The starting design is a 63-residue minibinder whose two strands and two helices sit against TsaE, a tRNA threonylcarbamoyladenosine biosynthesis protein from Chloroflexota. All structures and binding changes described here are a computer's predictions, not experimental observations.

Target sequence: MSNSYKNTAELYSSSPDETQSLGNKIGRLSTPGDLILMTGELGAGKTCFTQGVLNGIGSPDHVRSPTFVLVMEYKGRIPLYHADLYRISESAELDSIGIEDYFNSDGICVVEWADRFDYLYQLEHLAIQIDWDRSGPSSEKRRINLTSKGLRHSKLIDDVIDSNSRKIR

Starting binder: DIFVEIDDNGNLVVFFRGVDPEVKEFVVELVYRINRRAGGNATEADLDELIDEIEAYLEAEEQ

Computed backbone of the complex, before any changes:
């Protein structure tokens, strides 16, 4: 795949199982140092996706909301570091928890509500945006947009698409 | 580009890259109908049906 340093893909999910399956695939394919930045409406499936990633690295654990610890660590094939920025309002709070120590680390860093801090999107990352889809009669459809910055995350998108898919065109 | 597969839960999944909104709308509705019919047990025949219908749609739009 010869895309430059930005790649995109879009899919639709009609259930939590489908959203979690995408997360699982990404978790199976991720390598140490991957940064996943998530956005989307409350209840759209960010935590469901993150649970998929955890399952994909081989963990039997459940993703929990980090109420007292802003970065949760889970063990698996590689570590999963999970941060939920929903309750963080100032960049000084973000700096004090040392979240940047988990970027380019020995594991995967997944950040929910990442759009609270625009500077995160200047880093190399995979952006996942999960929104309700209103294009059809189903009330449970979500549109999931994958966008990358940097070569490694662009390749991750390609690997997600190419691993079991049949191409039409 | 359009990419299609059956996921681990027996659902048809489609990925889009650079696809016109009208084409996406057709494909998404088709996938939804087949998945509802299959009930989490989509088969290779369902995937072949999806592919055949998408290809027929694209060919008709280009004519």
């Amino acid at each position: 795949m010869s895309n430059s340093y930005k790649n995109t893909a879009e899919l639709y999910s009609s259930s939590p199982d489908e959203t979690q399956s995408l997360g699982n695939k990404i978790g199976r394919l991720s390598t140490p140092g991957d940064l996943i930045l998530m956005t989307g409406e409350l209840g759209a499936g960010k935590t469901c996706f993150t649970q998929g990633v955890l399952n994909g690295i081989g963990s039997p654990d459940h993703v929990r909301s980090p109420t007292f610890v802003l970065v949760m660590e889970y063990k698996g094939r590689i570590p999963l570091y999970h941060a939920d920025l929903y309750r963080i309002s100032e960049s000084a709070e973000l700096d004090s928890i040392g979240i940047e120590d988990y970027f380019n680390s020995d594991g995967i860093c997944v950040v929910e509500w990442a759009d609270r801090f625009d500077y995160l999107y200047q880093l190399e990352h995979l952006a996942i945006q999960i929104d309700w889809d209103r294009s059809g009669p189903s009330s449970e459809k979500r549109r999931i947009n994958l966008t990358s910055k940097g070569l490694r995350h662009s390749k991750l998108i390609d690997d997600v698409i190419d691993s079991n898919s049949r191409k039409i065109r | 580009d359009i990419f299609v597969e059956i996921d681990d839960n027996g659902n048809l999944v489609v990925f889009f890259r650079g696809v016109d909104p009208e084409v996406k709308e057709f494909v998404v509705e088709l996938v939804y109908r087949i998945n509802r019919r299959a009930g989490g047990n989509a088969t290779e025949a369902d995937l072949d049906e999806l592919i055949d219908e998408i290809e027929a749609y694209l060919e008709a739009e280009e004519q």

Each binder strand pairs with a target strand through backbone hydrogen bonds: the first with the target's Arg166 and Ile168, the second with its Glu10. The binder's Phe15 rests on the target's Leu11, Leu22, Val160 and Ile161. The binder's first helix lies by the target's Tyr12 and the loop around Ser138, while its second helix covers Arg166 and Ile168. Each variant is built on the best design so far, called the current lead, and compared with it.

## Variant 1: position 44

Were the binder to take on E44D, the predicted result would be essentially no change in binding. Glu44, in its second helix, forms a salt bridge with the target's Arg166. Aspartate keeps the charge but is one carbon shorter, and makes no lasting contact. The binder's Leu47 also leaves Arg166, while its Glu29 gains a salt bridge to the target's Lys141. The Glu44 bridge appears dispensable, perhaps because the binder's Asp48 pairs with the same arginine. The starting design remains the lead.

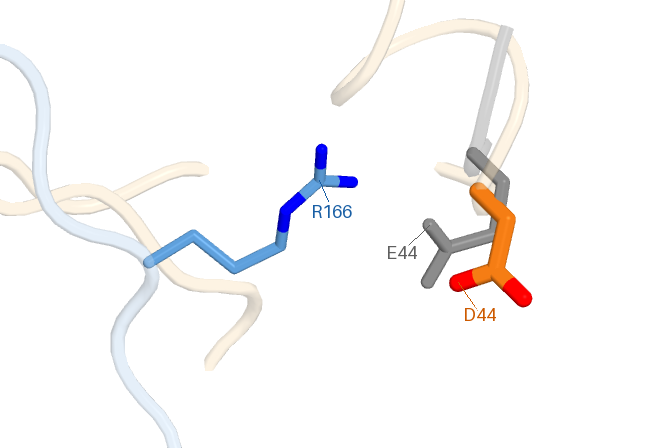
E44D beside the target's Arg166, with the old side chain in gray, the new one in orange and target residues in blue. Here and below, any dashes link polar atoms that lie close in one sampled model; the text counts only contacts that most of the models share.

## Variant 2: positions 24 and 54

The modelled grip of the K24R, I54S variant loosens. In the binder's first helix, Arg24 keeps the lysine's salt bridge to the target's Glu10, and adds a hydrogen bond and packing with its Tyr12. In the second helix, Ser54 still touches the target's Ile168, but a small polar side chain is a poorer partner for it than isoleucine. That may outweigh the new contacts, though the swaps cannot be judged separately. Neither is kept.

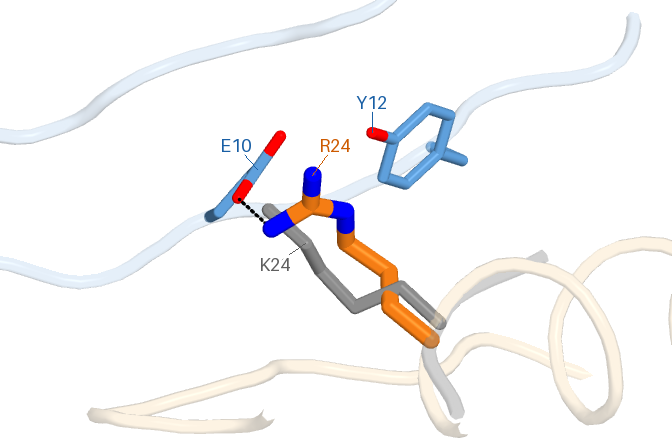
K24R with the target's Glu10 and Tyr12.

## Variant 3: positions 2 and 15

With I2V and F15L together, the predicted hold on the target is far looser. In the lead, the binder's Ile2 lies against the target's Ile168, and its Phe15 covers the hydrophobic patch around Leu11 and Leu22. The variant cannot be placed reliably, so its contacts are unknown. Both swaps shrink a nonpolar side chain, one on each strand, and either could leave the interface underfilled. Both are dropped.

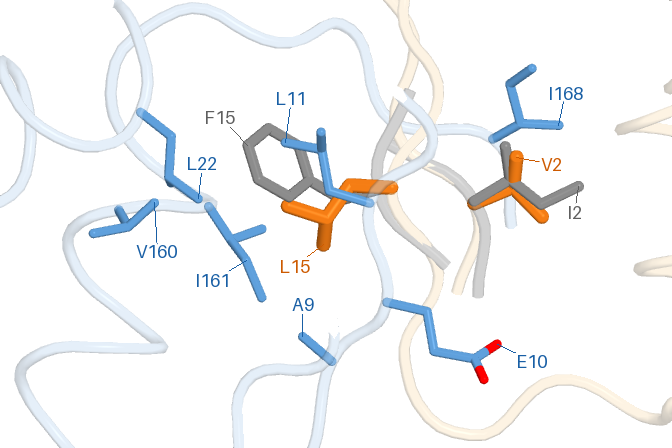
F15L and I2V with target residues including Leu11, Leu22, Val160, Ile161 and Ile168.

## Variant 4: position 48

D48E seems not to matter for predicted binding. The longer glutamate, in the binder's second helix, keeps the aspartate's salt bridge to the target's Arg166, whose flexible side chain can presumably meet either acid. As in variant 1, the binder's Leu47 loses that arginine and its Glu29 finds the target's Lys141. The lead keeps Asp48.

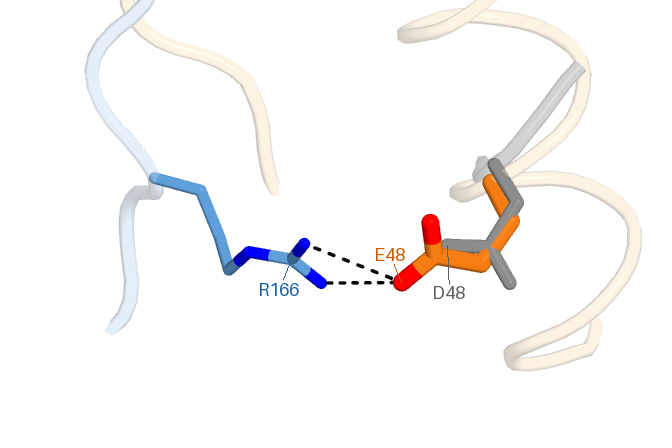
D48E with the target's Arg166.

## Variant 5: position 47

Against the target, the L47F form is expected to perform on a par with the current lead. Phenylalanine takes over the leucine's packing on the target's Arg166, but the binder's Glu44 and Asp48 lose their salt bridges to it. A ring lying against arginine may compensate, or those bridges may be worth little. Leu47 stays.

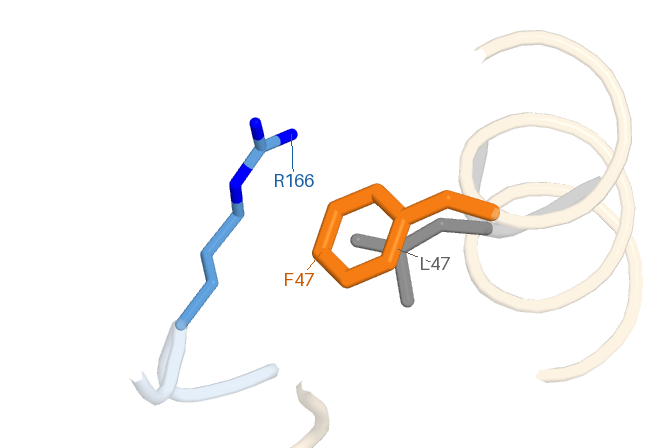
L47F with the target's Arg166.

## Variant 6: positions 5 and 32

Were the binder to take on E5Q and Y32F, the computed result would be an improvement in binding. On the first strand, Gln5 trades the glutamate's salt bridge with the target's Lys25 for a hydrogen bond, keeps the bond to Ser165, and adds one to the backbone of Ile161. Its amide can donate a hydrogen bond to a backbone carbonyl, which a charged glutamate cannot.

In the first helix, Tyr32 packed only against the target's Ser138. Phe32 also reaches Tyr12, Ser13, Ser14 and Lys141, suggesting that the ring settles in more closely without its hydroxyl. Either swap, or both, could explain the gain, and the pair becomes the current lead.

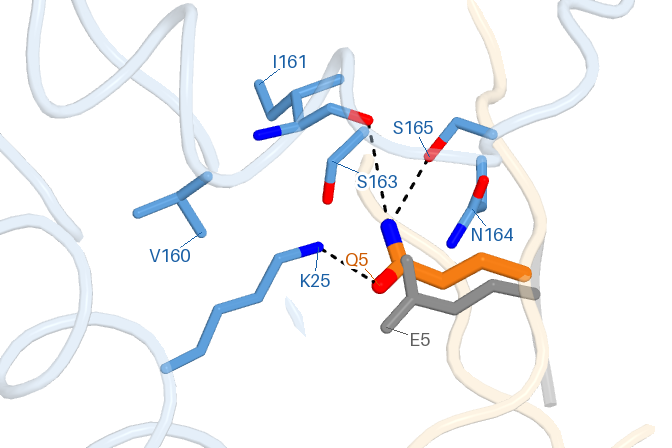
E5Q with target residues including Lys25, Ile161 and Ser165.

## Variant 7: positions 1 and 4

The predicted grip of the D1N, V4A variant neither tightens nor loosens. Both swaps are on the binder's first strand. Neutral Asn1 still touches the target's Lys167 but gives up the aspartate's salt bridge. Ala4 keeps the backbone hydrogen bond to the target's Arg166 while losing the valine's packing on Arg166 and Ile168. Both changes could be harmless, or their effects could cancel. The lead is unchanged.

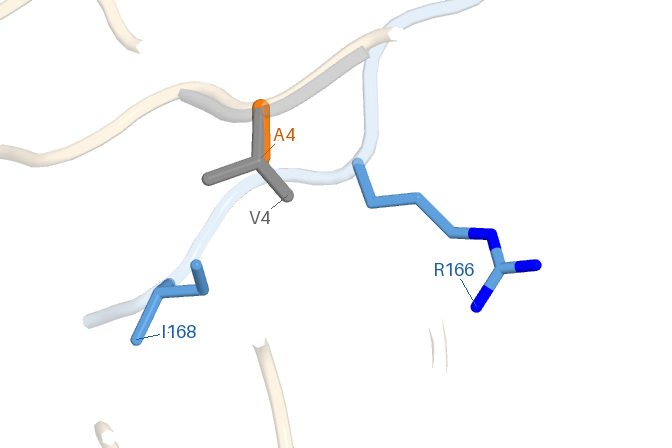
V4A with the target's Arg166 and Ile168.

## Variant 8: positions 16 and 35

With F16H and N35R, the modelled hold is far looser. On the second strand, His16 retains the phenylalanine's backbone bond to the target's Glu10 and its packing on Glu10 and Tyr12. In the first helix, Asn35 only grazed the target's Glu18, whereas Arg35 forms a salt bridge with it and bonds to the backbone of Tyr12. These contacts do not explain the decline. Burying a more polar ring or a bulky charged group could be costly, but that is conjecture. Neither swap is kept.

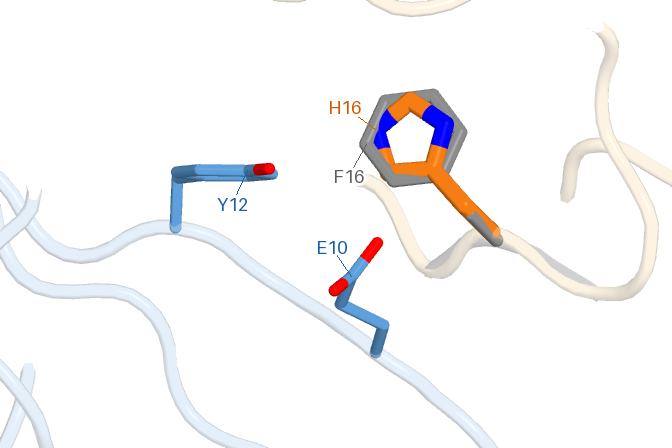
F16H with the target's Glu10 and Tyr12.

## Variant 9: positions 29 and 35

The pairing of E29M and N35H seems to hurt predicted binding. In the binder's first helix, Glu29 rested against the target's Pro137, but Met29 finds no stable partner. His35, like the asparagine, hardly meets the target's Glu18. The binder's Phe32 also loses the target's Tyr12, so the helix may sit less well, although either swap could be responsible. Both are set aside.

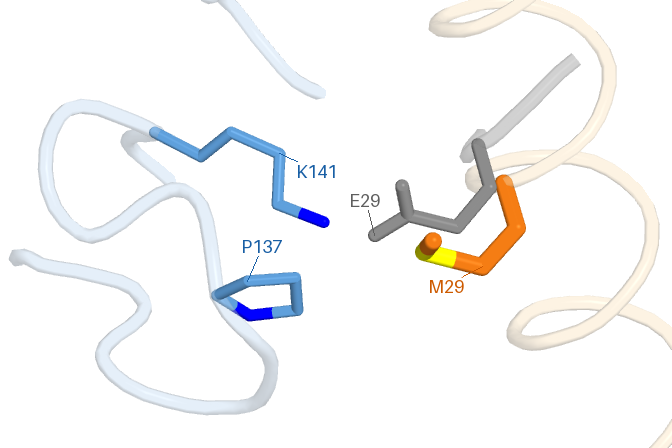
E29M with the target's Pro137 and Lys141.

## Variant 10: positions 1 and 24

The D1K, K24I form is predicted to perform far worse than the current lead, and yields no trustworthy bound structure. In the lead, the binder's Asp1 pairs with the target's Lys167, and its Lys24 with the target's Glu10. One swap would put like charges together, and the other would leave an acid facing a hydrocarbon. Either might contribute, and neither is kept.

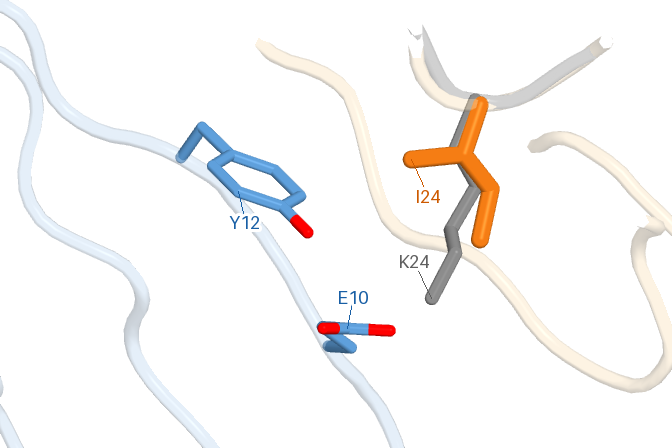
K24I with the target's Glu10 and Tyr12, the variant being laid onto the earlier design's pose.

## Variant 11: positions 16 and 47

Were the binder to take on F16W and L47D, the expected result would be a large loss of binding. Again, no dependable placement emerges. Tryptophan may be too bulky where the binder's Phe16 meets the target's Glu10 and Tyr12. Aspartate might attract the target's Arg166, but it removes the nonpolar surface that both leucine and phenylalanine offered at position 47, and could unsettle the binder's own fold. The cause is unresolved, and the lead stands.

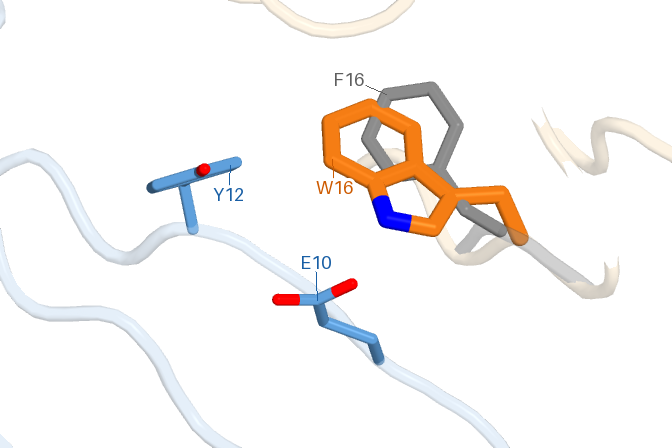
F16W with the target's Glu10 and Tyr12.

## Variant 12: position 4

The computed grip of the V4A variant tightens. As before, Ala4 keeps the backbone bond to the target's Arg166 and sheds the valine's packing on Arg166 and Ile168. Lost packing does not explain a gain, though a smaller side chain may let the strands pair with less crowding. Since V4A made no net difference alongside D1N, losing the Asp1 salt bridge may have offset its benefit there. V4A joins E5Q and Y32F in the current lead.

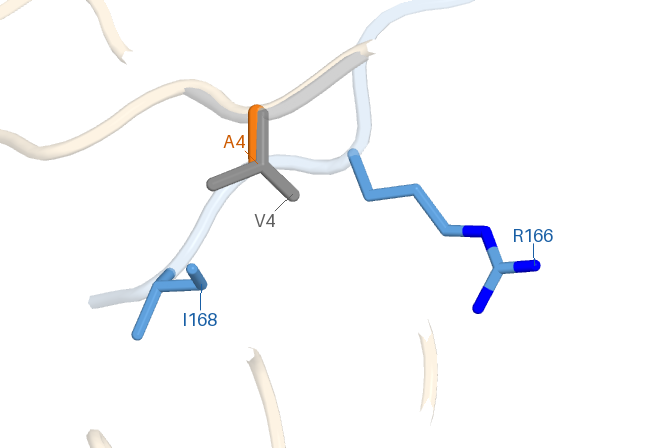
V4A with the target's Arg166 and Ile168.

## Variant 13: position 59

With E59D, the predicted hold is neither tighter nor looser. Glu59, late in the binder's second helix, only brushes the target's Arg169, while Asp59 forms a salt bridge with it. At the target's flexible-looking tail, such a pair probably competes with water and adds little. The swap is not carried forward.

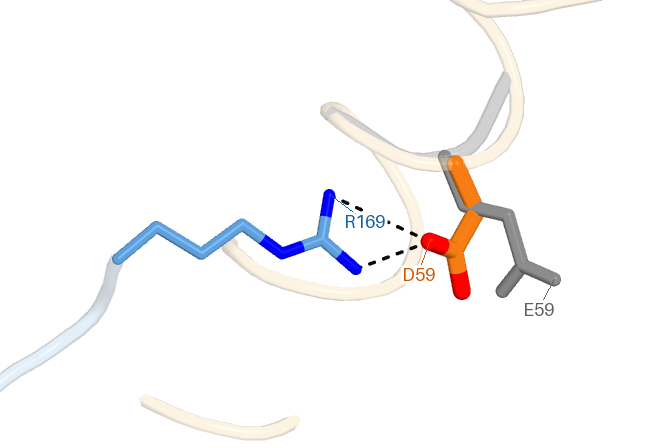
E59D with the target's Arg169.

## Variant 14: position 13

V13T seems to make no difference to modelled binding. Valine and threonine are similarly shaped and both suit a strand, and here on the binder's second strand each makes only glancing contact with the target's Leu11. The added hydroxyl apparently has little to gain or disturb. Val13 stays.

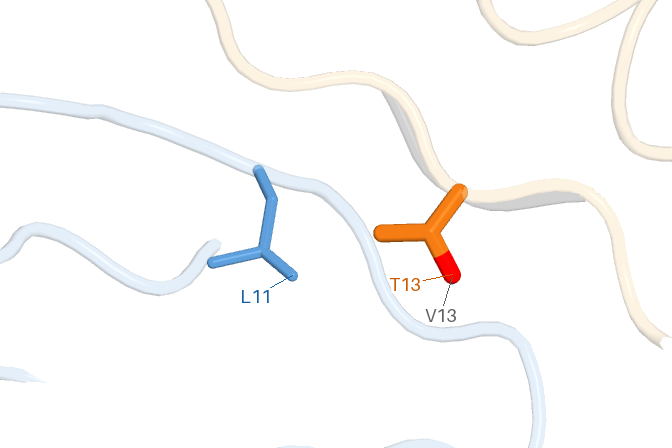
V13T with the target's Leu11.

## Variant 15: position 29

Against the target, the E29S form is predicted to perform worse than the current lead. In this lead, the binder's Glu29 lies against the target's Pro137 and hydrogen-bonds to both the backbone and side chain of Ser138. Serine maintains none of this. Methionine also lost touch with the loop, which suggests that the position needs both length and a polar tip. Glu29 is retained.

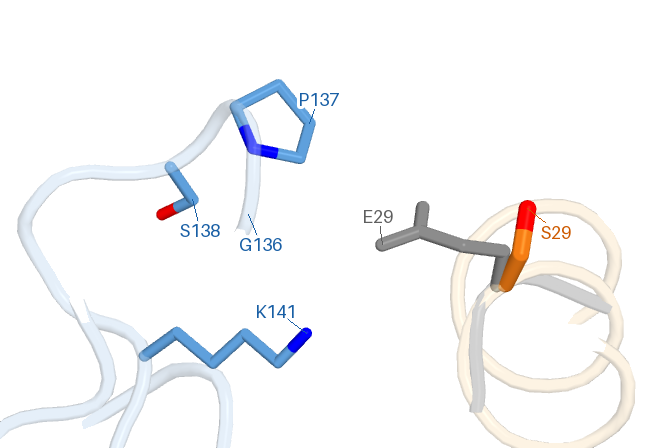
E29S with the target's Gly136, Pro137, Ser138 and Lys141.

## Variant 16: positions 2 and 28

Were the binder to take on I2A and V28L, the modelled result would be a loss of binding. Ala2 keeps the backbone bond to the target's Ile168 but loses the side-chain packing. In the first helix, Leu28 touches the target's Tyr12 just as valine did, yet the binder's Phe32 shifts toward the target's Pro137 and away from Ser14, Ser138 and Lys141. A stripped strand contact or a crowded helix could each account for the result. Neither swap is kept.

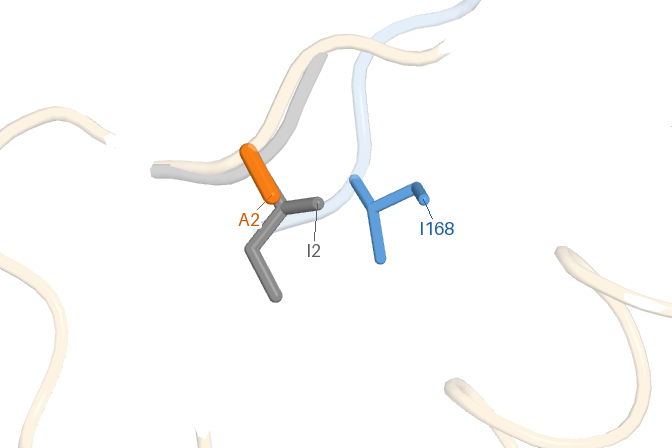
I2A with the target's Ile168.

## The final design

The best design overall is variant 12, carrying V4A, E5Q and Y32F. It is predicted to bind better than the starting design, and its interface is modelled with confidence.

Final binder: DIFAQIDDNGNLVVFFRGVDPEVKEFVVELVFRINRRAGGNATEADLDELIDEIEAYLEAEEQ

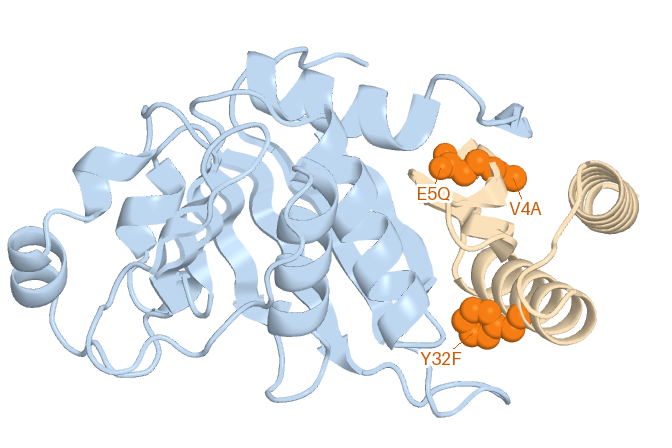
The whole final complex, with the target in pale blue, the binder in pale orange and the side chains that differ from the start as orange spheres.

## What this target wants

The predictions favor a binder that pairs its backbone with both target strands, at positions 2, 4 and 16, with well-fitted nonpolar side chains alongside: Ile2 and Ile54 on the target's Ile168, Phe15 on the patch around Leu11, and Phe16 on Tyr12. These were changed only in paired swaps, so their individual importance is inferred.

The clearest evidence favors small alanine over valine at binder position 4, and glutamate over serine at position 29, facing the target's Ser138 loop. A neutral amide at position 5 and a phenylalanine at position 32 are favored as a pair. Complementary charges look worth keeping at the binder's Asp1 and Lys24, opposite the target's Lys167 and Glu10, whereas conservative swaps at positions 13, 44, 48 and 59 change little.

The predictions caution against trimming the large hydrophobic side chains, placing a positive charge opposite Lys167, or putting an acid at position 47, though each was tried only with another swap. They also give little reason to chase extra salt bridges, since adding one does not reliably improve the computed binding.